# A nanobody against the helix and loops of MazG

An arginine stood out from a helix on our target, the MazG nucleotide pyrophosphohydrolase from Paenibacillaceae. It offered a binder both a charged tip to pair with and a long stem to lean against.

The target's sequence was: MENPYMARAALPGMRELLAPRITIPRLVDAAHRNAIDKGWYDEPRAFGESIALMHSELSEALEDYRDGKGFTEIWFEGDKPCGIPTELADTIIRIFDLCGHLEIDLEAAILQKMAYNATRPHRHGGKTL

Our starting nanobody was: AVQLQASGGGFVQPGGSLRLSCAASGFTVKDYAMNWFRQAPGKEREFVSEILGSGGTTYYADSVKGRFTISRDNSKNTVYLQMNSLRAEDTATYYCAKDNYLSVITGEVDYWGQGTQVTVSS

Folding the sequences together gives this model.
Amino acid sequence: MENPYMARAALPGMRELLAPRITIPRLVDAAHRNAIDKGWYDEPRAFGESIALMHSELSEALEDYRDGKGFTEIWFEGDKPCGIPTELADTIIRIFDLCGHLEIDLEAAILQKMAYNATRPHRHGGKTL
Amino acid sequence: AVQLQASGGGFVQPGGSLRLSCAASGFTVKDYAMNWFRQAPGKEREFVSEILGSGGTTYYADSVKGRFTISRDNSKNTVYLQMNSLRAEDTATYYCAKDNYLSVITGEVDYWGQGTQVTVSS
């Protein structure tokens, strides 16, 4: 399916007007702004509730797998995209929103963890998981 | 109603400095990504700088990096562009703009302000 937003990015000048440079900070800001605009911060939100909802999205991905859905399969229920990729995306969007709300520099945290992980021994010293 | 009023333009010699202001009403600038764009005669509008709502992360076009600084004053609901080491190619009408959450995907601006003219001439 063609993405009309991506097709518009090919127009001269539009890319230069608001160059669609996808970055972690921009995705965090966009996710958090959308959540605010949809009223999700009209009432206080507990940190644990946010974490639980992230687990819920991951459980939806697991249920798609258990139902025999392909790893890259996406289908639509009306306008709603469904499938393992979309549930993983929903999880990440919730993490982005929470980081925007709490003012966490997620990019820096990721880079710090990736640098640390690169220095660890093979399979964390022989651990299975 | 959303309004964005850019001001602070003028005539300046190469190497000079100007500070542009963008006074906003109808929304809180802290909550949104805010941008500066510019348009020279006969050219298309181009991105200059952006400040994100969350975290205040800033971005700059390569042509202005190190010379221009975007900032905001939340108490005045105003975004600024400090322009140093100005060059003839910086001559343009400068516009401030407000994004929405789709702008990161579409490249489209939510609202445009009125422009302010910057002319850099020897």

The structures here were all computed, so every effect on binding is a prediction rather than a measurement. Residues are numbered sequentially along each chain, without an antibody numbering scheme. In each round, a script changed the running best, and the variant took over only if it did better.

At the start, that arginine, target R26, formed a salt bridge with binder E50 and lay against binder L52, Y59 and V104.

## CDR3 and CDR1 along the helix and loop

Round 1 tried S103→L in CDR3, which was predicted to be neutral. Serine had only grazed target L18, and although the pose shifted, leucine did the same. The extra hydrophobic surface apparently found little to cover.

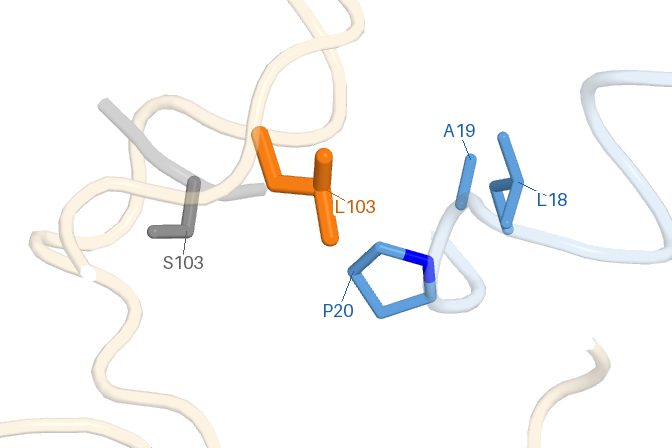
S103→L near target L18, A19 and P20, with the old side chain in gray, the new one in orange and target residues in blue. Here and below, any dashes link polar atoms that lie close in one sampled model; the text counts only contacts that most of the models share.

In round 2, Y101→G was predicted to be deleterious. This CDR3 tyrosine had rested against target A30 and N34, and with glycine the nanobody could not be placed reliably. Losing the ring while loosening the backbone may have removed support that this pose needed.

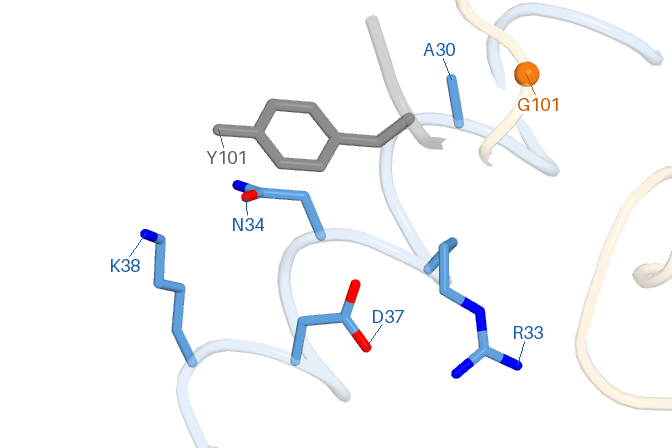
Y101→G, laid onto the earlier pose, with target A30, R33, N34, D37 and K38.

The prediction for A33→K, in round 3, was also deleterious. The small CDR1 alanine had just brushed target D29, and the variant had no dependable placement. Lysine can pair with aspartate, but there may have been no room for so long a side chain.

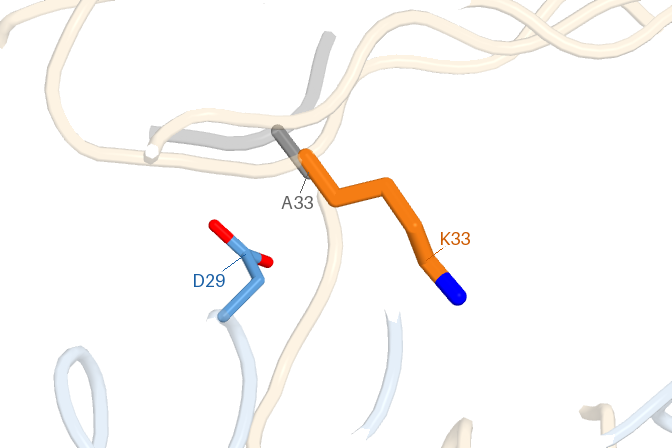
A33→K beside target D29.

Round 4 brought E108→A, predicted to be neutral. The CDR3 glutamate's salt bridge to target R8 gave way to slight contact with target R8 and A9. Exposed salt bridges often contribute little because water competes for both charges, and that may have applied here.

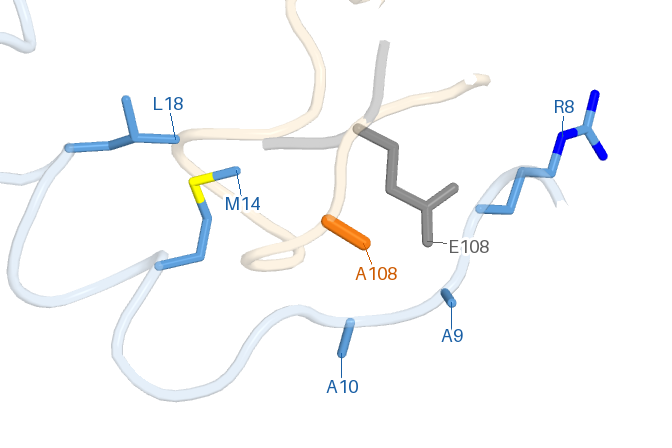
E108→A with target R8, A9, A10, M14 and L18.

## Around target R26 and the neighboring loops

Y59→F was predicted to be neutral in round 5. Without its hydroxyl, this CDR2 residue lost its hydrogen bond and packing with target T23, but the ring stayed against target R26. That suggested the hydroxyl was dispensable while the ring remained.

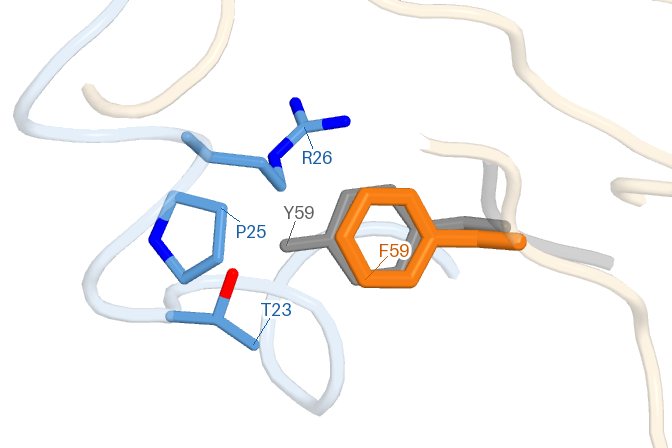
Y59→F with target T23, P25 and R26.

For round 6, the change was I105→Y and the prediction was neutral. The CDR3 isoleucine had no consistent partner, whereas tyrosine reached target A7. Binder Y101 also picked up target R26, and binder S103 settled against target L18, but these added contacts brought no evident advantage.

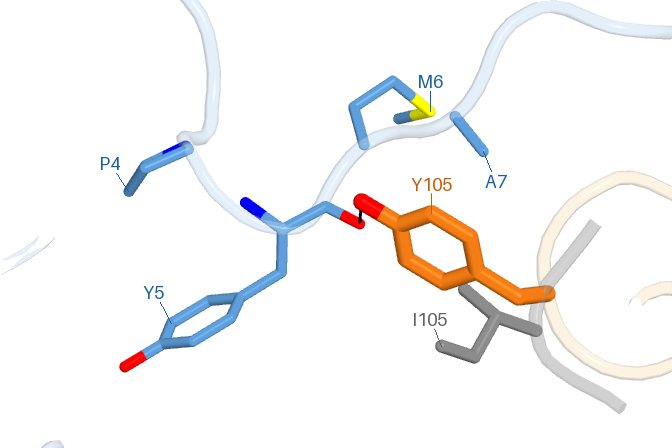
I105→Y with target P4, Y5, M6 and A7.

Round 7, Y101→L, was likewise predicted to be neutral. The pose moved, and leucine traded target A30 and N34 for I22, R26 and L27. Binder D99 met target M14, binder L102 met target N34, and binder V104 left target R26 for R15. CDR3 seemed to have found a different arrangement of similar worth.

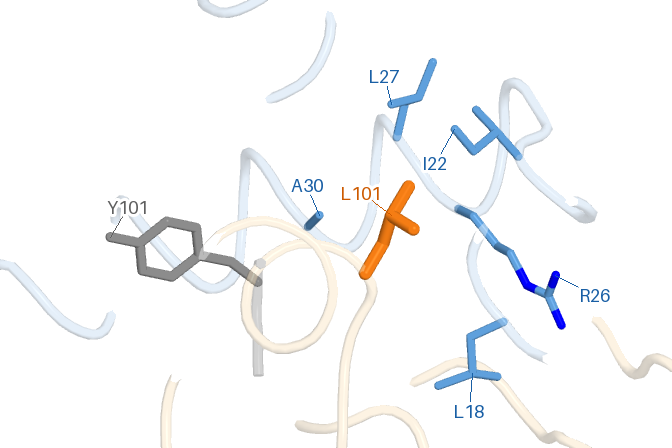
Y101→L with target L18, I22, R26, L27 and A30, the old binder laid onto the new pose.

In round 8, E50→Q + Y59→N was predicted to be deleterious. The pair removed the charge that bridged to target R26 and the tyrosine that touched target T23 and R26, and no reliable pose emerged. A weaker hold on the arginine was a plausible cause, though neither change could be blamed alone.

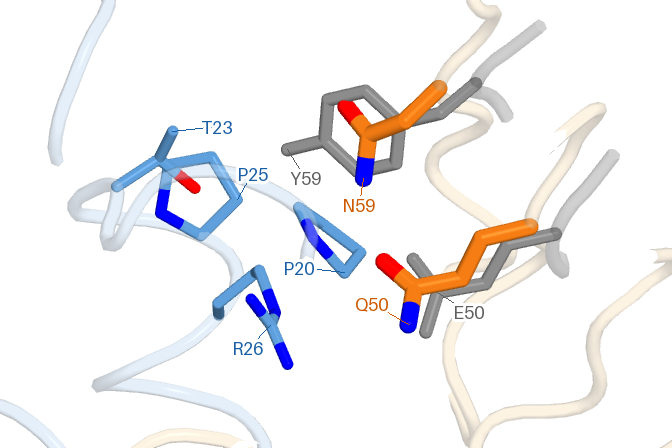
E50→Q + Y59→N with target P20, T23, P25 and R26.

D99→Y, in round 9, gave a neutral prediction. The CDR3 aspartate had skimmed target L18, while tyrosine lay against target P20, as aromatic rings often do with proline. In the shifted pose, however, binder F47 lost target R21, so gain and loss may have cancelled.

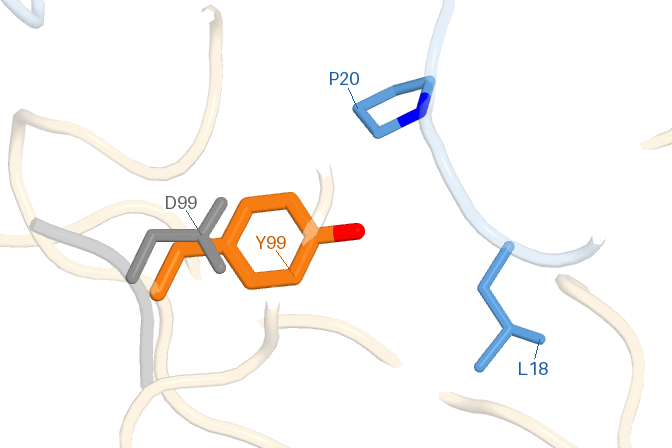
D99→Y with target L18 and P20.

## The helix face and its flanks

Round 10 tested D31→Y in CDR1, and it was predicted to be neutral. Tyrosine kept the packing against target R33 but gave up the salt bridge and backbone hydrogen bond, while binder Y101 gained contact with target R26. A negative charge seemed optional at this position.

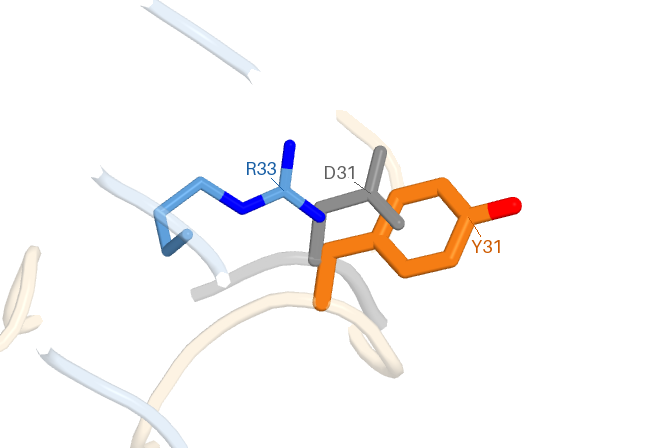
D31→Y beside target R33.

In round 11, L52→N was predicted to be deleterious. The CDR2 leucine had covered target P25 and R26, and with asparagine the binding pose became uncertain. A proline ring and an arginine stem present largely nonpolar surfaces, which probably suited a polar amide poorly. The starting design was still the running best.

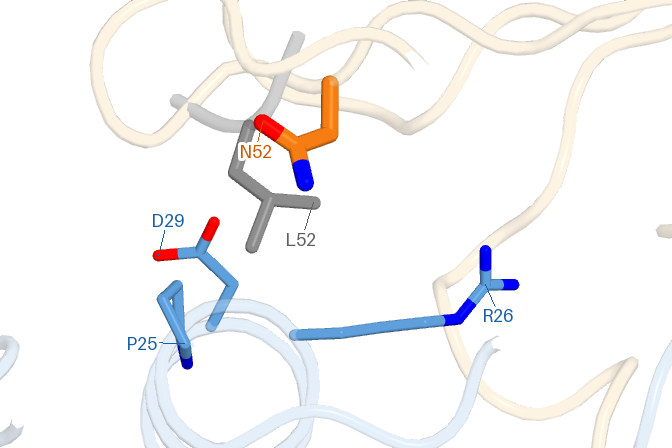
L52→N with target P25, R26 and D29.

Round 12 combined G55→L + S103→L, and the pair was predicted to be beneficial. Where glycine had no regular partner, binder L55 lay against target E103 and D105. The pose shifted, and binder L103 reached target M14 and P20, a natural hydrophobic match. Binder F47 and E50 also met target P20, with F47 releasing target R21.

Since S103→L alone had been neutral, the gain presumably required G55→L, either by itself or in cooperation with it. Both changes were carried forward.

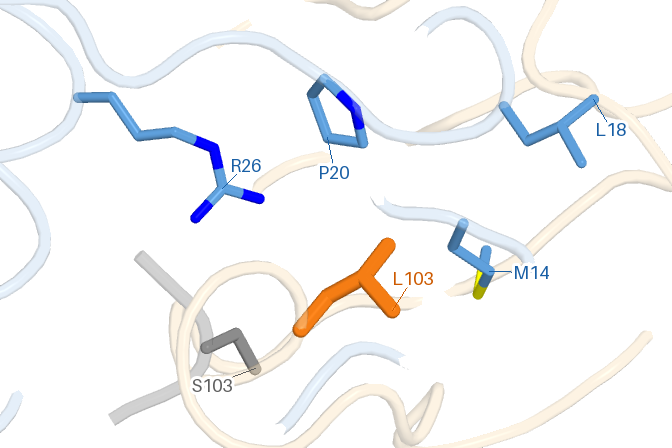
S103→L with target M14, L18, P20 and R26.

On that new running best, D31→Y + I105→F was predicted to be neutral in round 13. Tyrosine again kept only the packing with target R33. Isoleucine had lightly touched target A10 and L11, while phenylalanine found no lasting partner, so neither ring appeared to add anything.

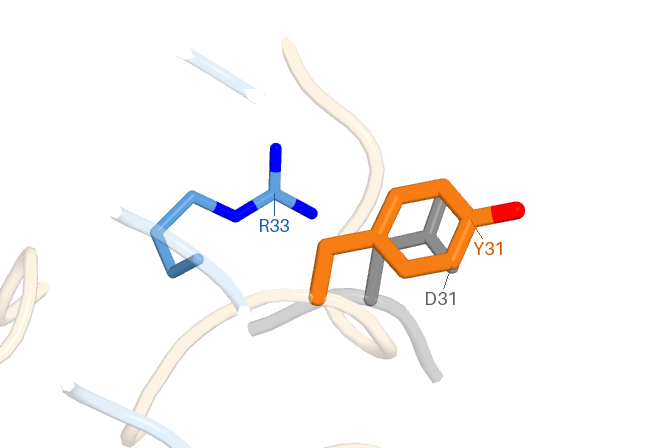
D31→Y beside target R33.

Y59→L + Y101→H, in round 14, was predicted to be strongly deleterious. Binder Y59 had hydrogen-bonded to target T23, and binder Y101 by now hydrogen-bonded to target D29 while lying along D29, A30 and R33. With both replaced, no convincing pose remained, and their separate shares of the damage were unknown.

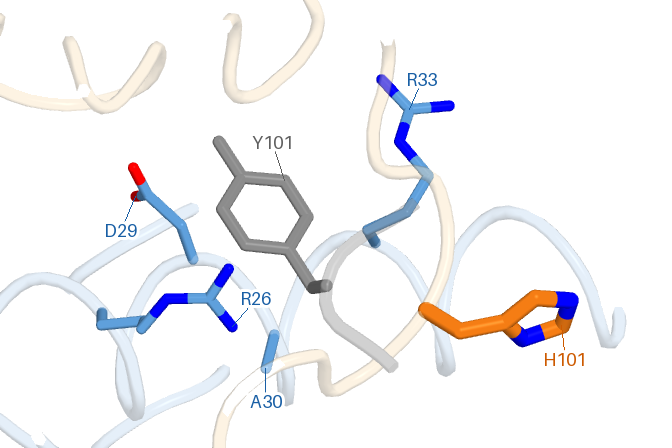
Y101→H, laid onto the earlier pose, with target R26, D29, A30 and R33.

Round 15 repeated Y101→G, and this time it was predicted to be beneficial. Glycine lost the hydrogen bond to target D29 and only grazed target A30 and R33. As the nanobody resettled, its Y32 met target R33, its L52 met target D29, and its Y59 regained target R26. Binder D31 lost its salt bridge, and binder F47 and E50 left target P20.

Why did this differ from round 2? Perhaps the added leucines now held the nanobody well enough that removing the ring let neighboring residues settle onto the helix. The glycine joined the running best.

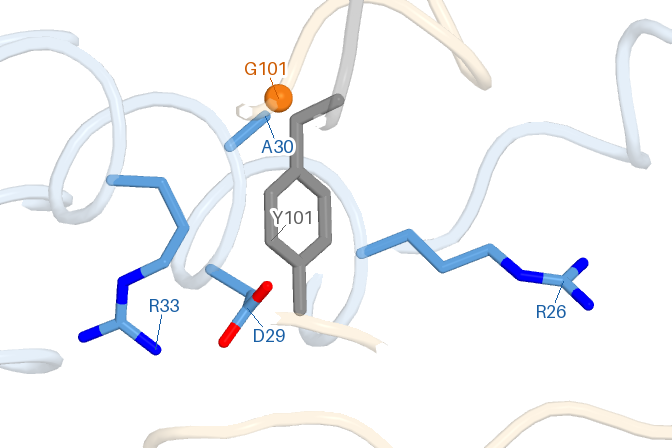
Y101→G with target R26, D29, A30 and R33.

## CDR2 against target R26 and D29

In round 16, the prediction for S54→D was strongly deleterious. Serine had hydrogen-bonded to target D29 through both backbone and side chain, and had touched target G100. In a shifted pose, aspartate formed a salt bridge with target R33 but pressed close to the negative target E103. Repulsion, perhaps compounded by the lost hydrogen bonds, probably outweighed the new bridge.

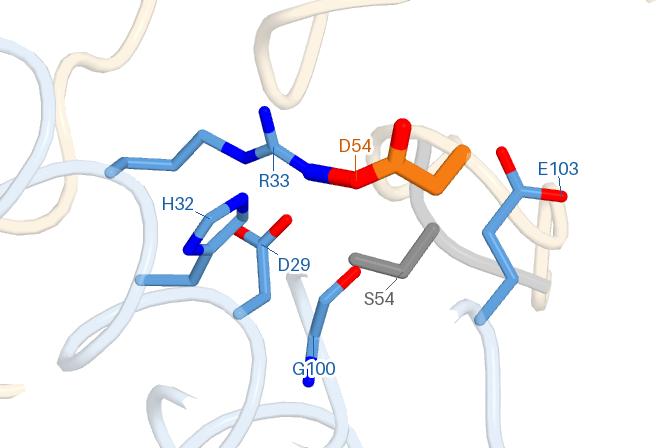
S54→D with target D29, H32, R33, G100 and E103.

Round 17 tried Y59→S, also predicted to be strongly deleterious. Serine hydrogen-bonded to target R26 but lost the bond to target T23 and the packing against both. Binder E50 gained packing with target R26, while binder L103 and V104 lost target L18 and P20, respectively. Set beside the neutral phenylalanine of round 5, though that came in an earlier design, this pointed to the ring as the valuable part.

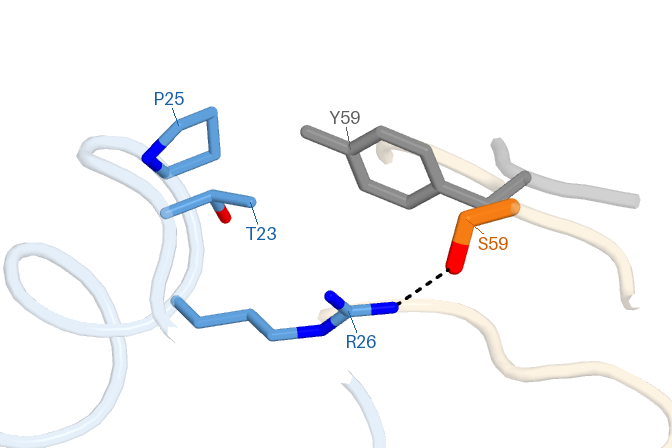
Y59→S with target T23, P25 and R26.

G53→P was predicted to be beneficial in round 18, and it was kept. Proline rested against target D29, replacing glycine's backbone hydrogen bond. Binder S54 also lost its hydrogen bonds to D29 and met target E103, while binder V104 gained a backbone hydrogen bond to target R8. Binder D99 came close to the like-charged target D29. These mixed contacts did not readily explain the gain, though proline may have stiffened CDR2 in a suitable shape.

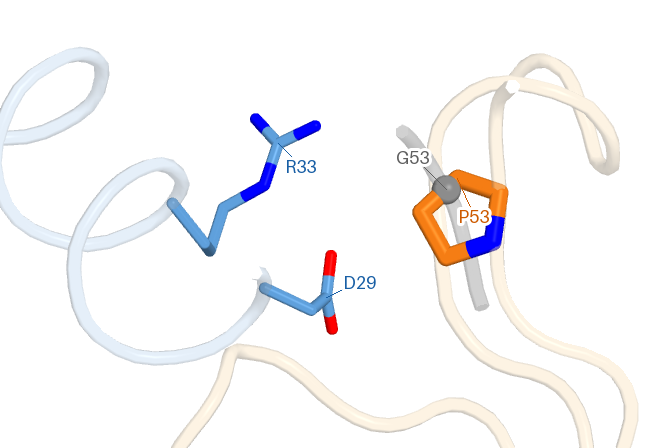
G53→P with target D29 and R33.

## The whole interface

The best design overall carried G53→P + G55→L + Y101→G + S103→L and was predicted to be far better than the start, with a confidently modeled interface.

Its sequence was: AVQLQASGGGFVQPGGSLRLSCAASGFTVKDYAMNWFRQAPGKEREFVSEILPSLGTTYYADSVKGRFTISRDNSKNTVYLQMNSLRAEDTATYYCAKDNGLLVITGEVDYWGQGTQVTVSS

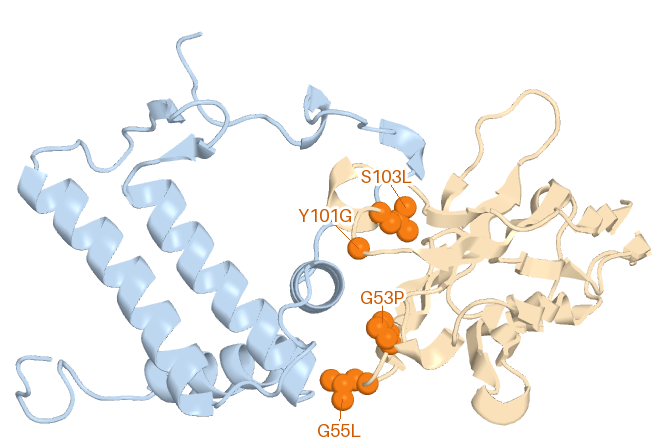
The final complex, with the target in pale blue, the binder in pale orange and side chains that differ from the start as orange spheres.

So what did this target want? The predictions favored surrounding target R26 with an acid at binder position 50, a hydrophobic side chain at 52 and an aromatic ring at 59, although the acid was never changed alone. They favored proline at binder 53 against target D29, a small uncharged residue at 54, and the leucine pair at 55 and 103. Glycine at binder 101 was favored only once that pair was present. In the final model, binder V104 and T106 also covered nonpolar target residues, including P20, I22 and M14, but neither was varied.

The predictions were largely indifferent to the salt bridges from binder 31 and 108, and to new rings at 99 and 105. They argued against lysine at binder 33, asparagine at 52, a negative charge at 54 beside the target's acids, and giving up the ring at 59.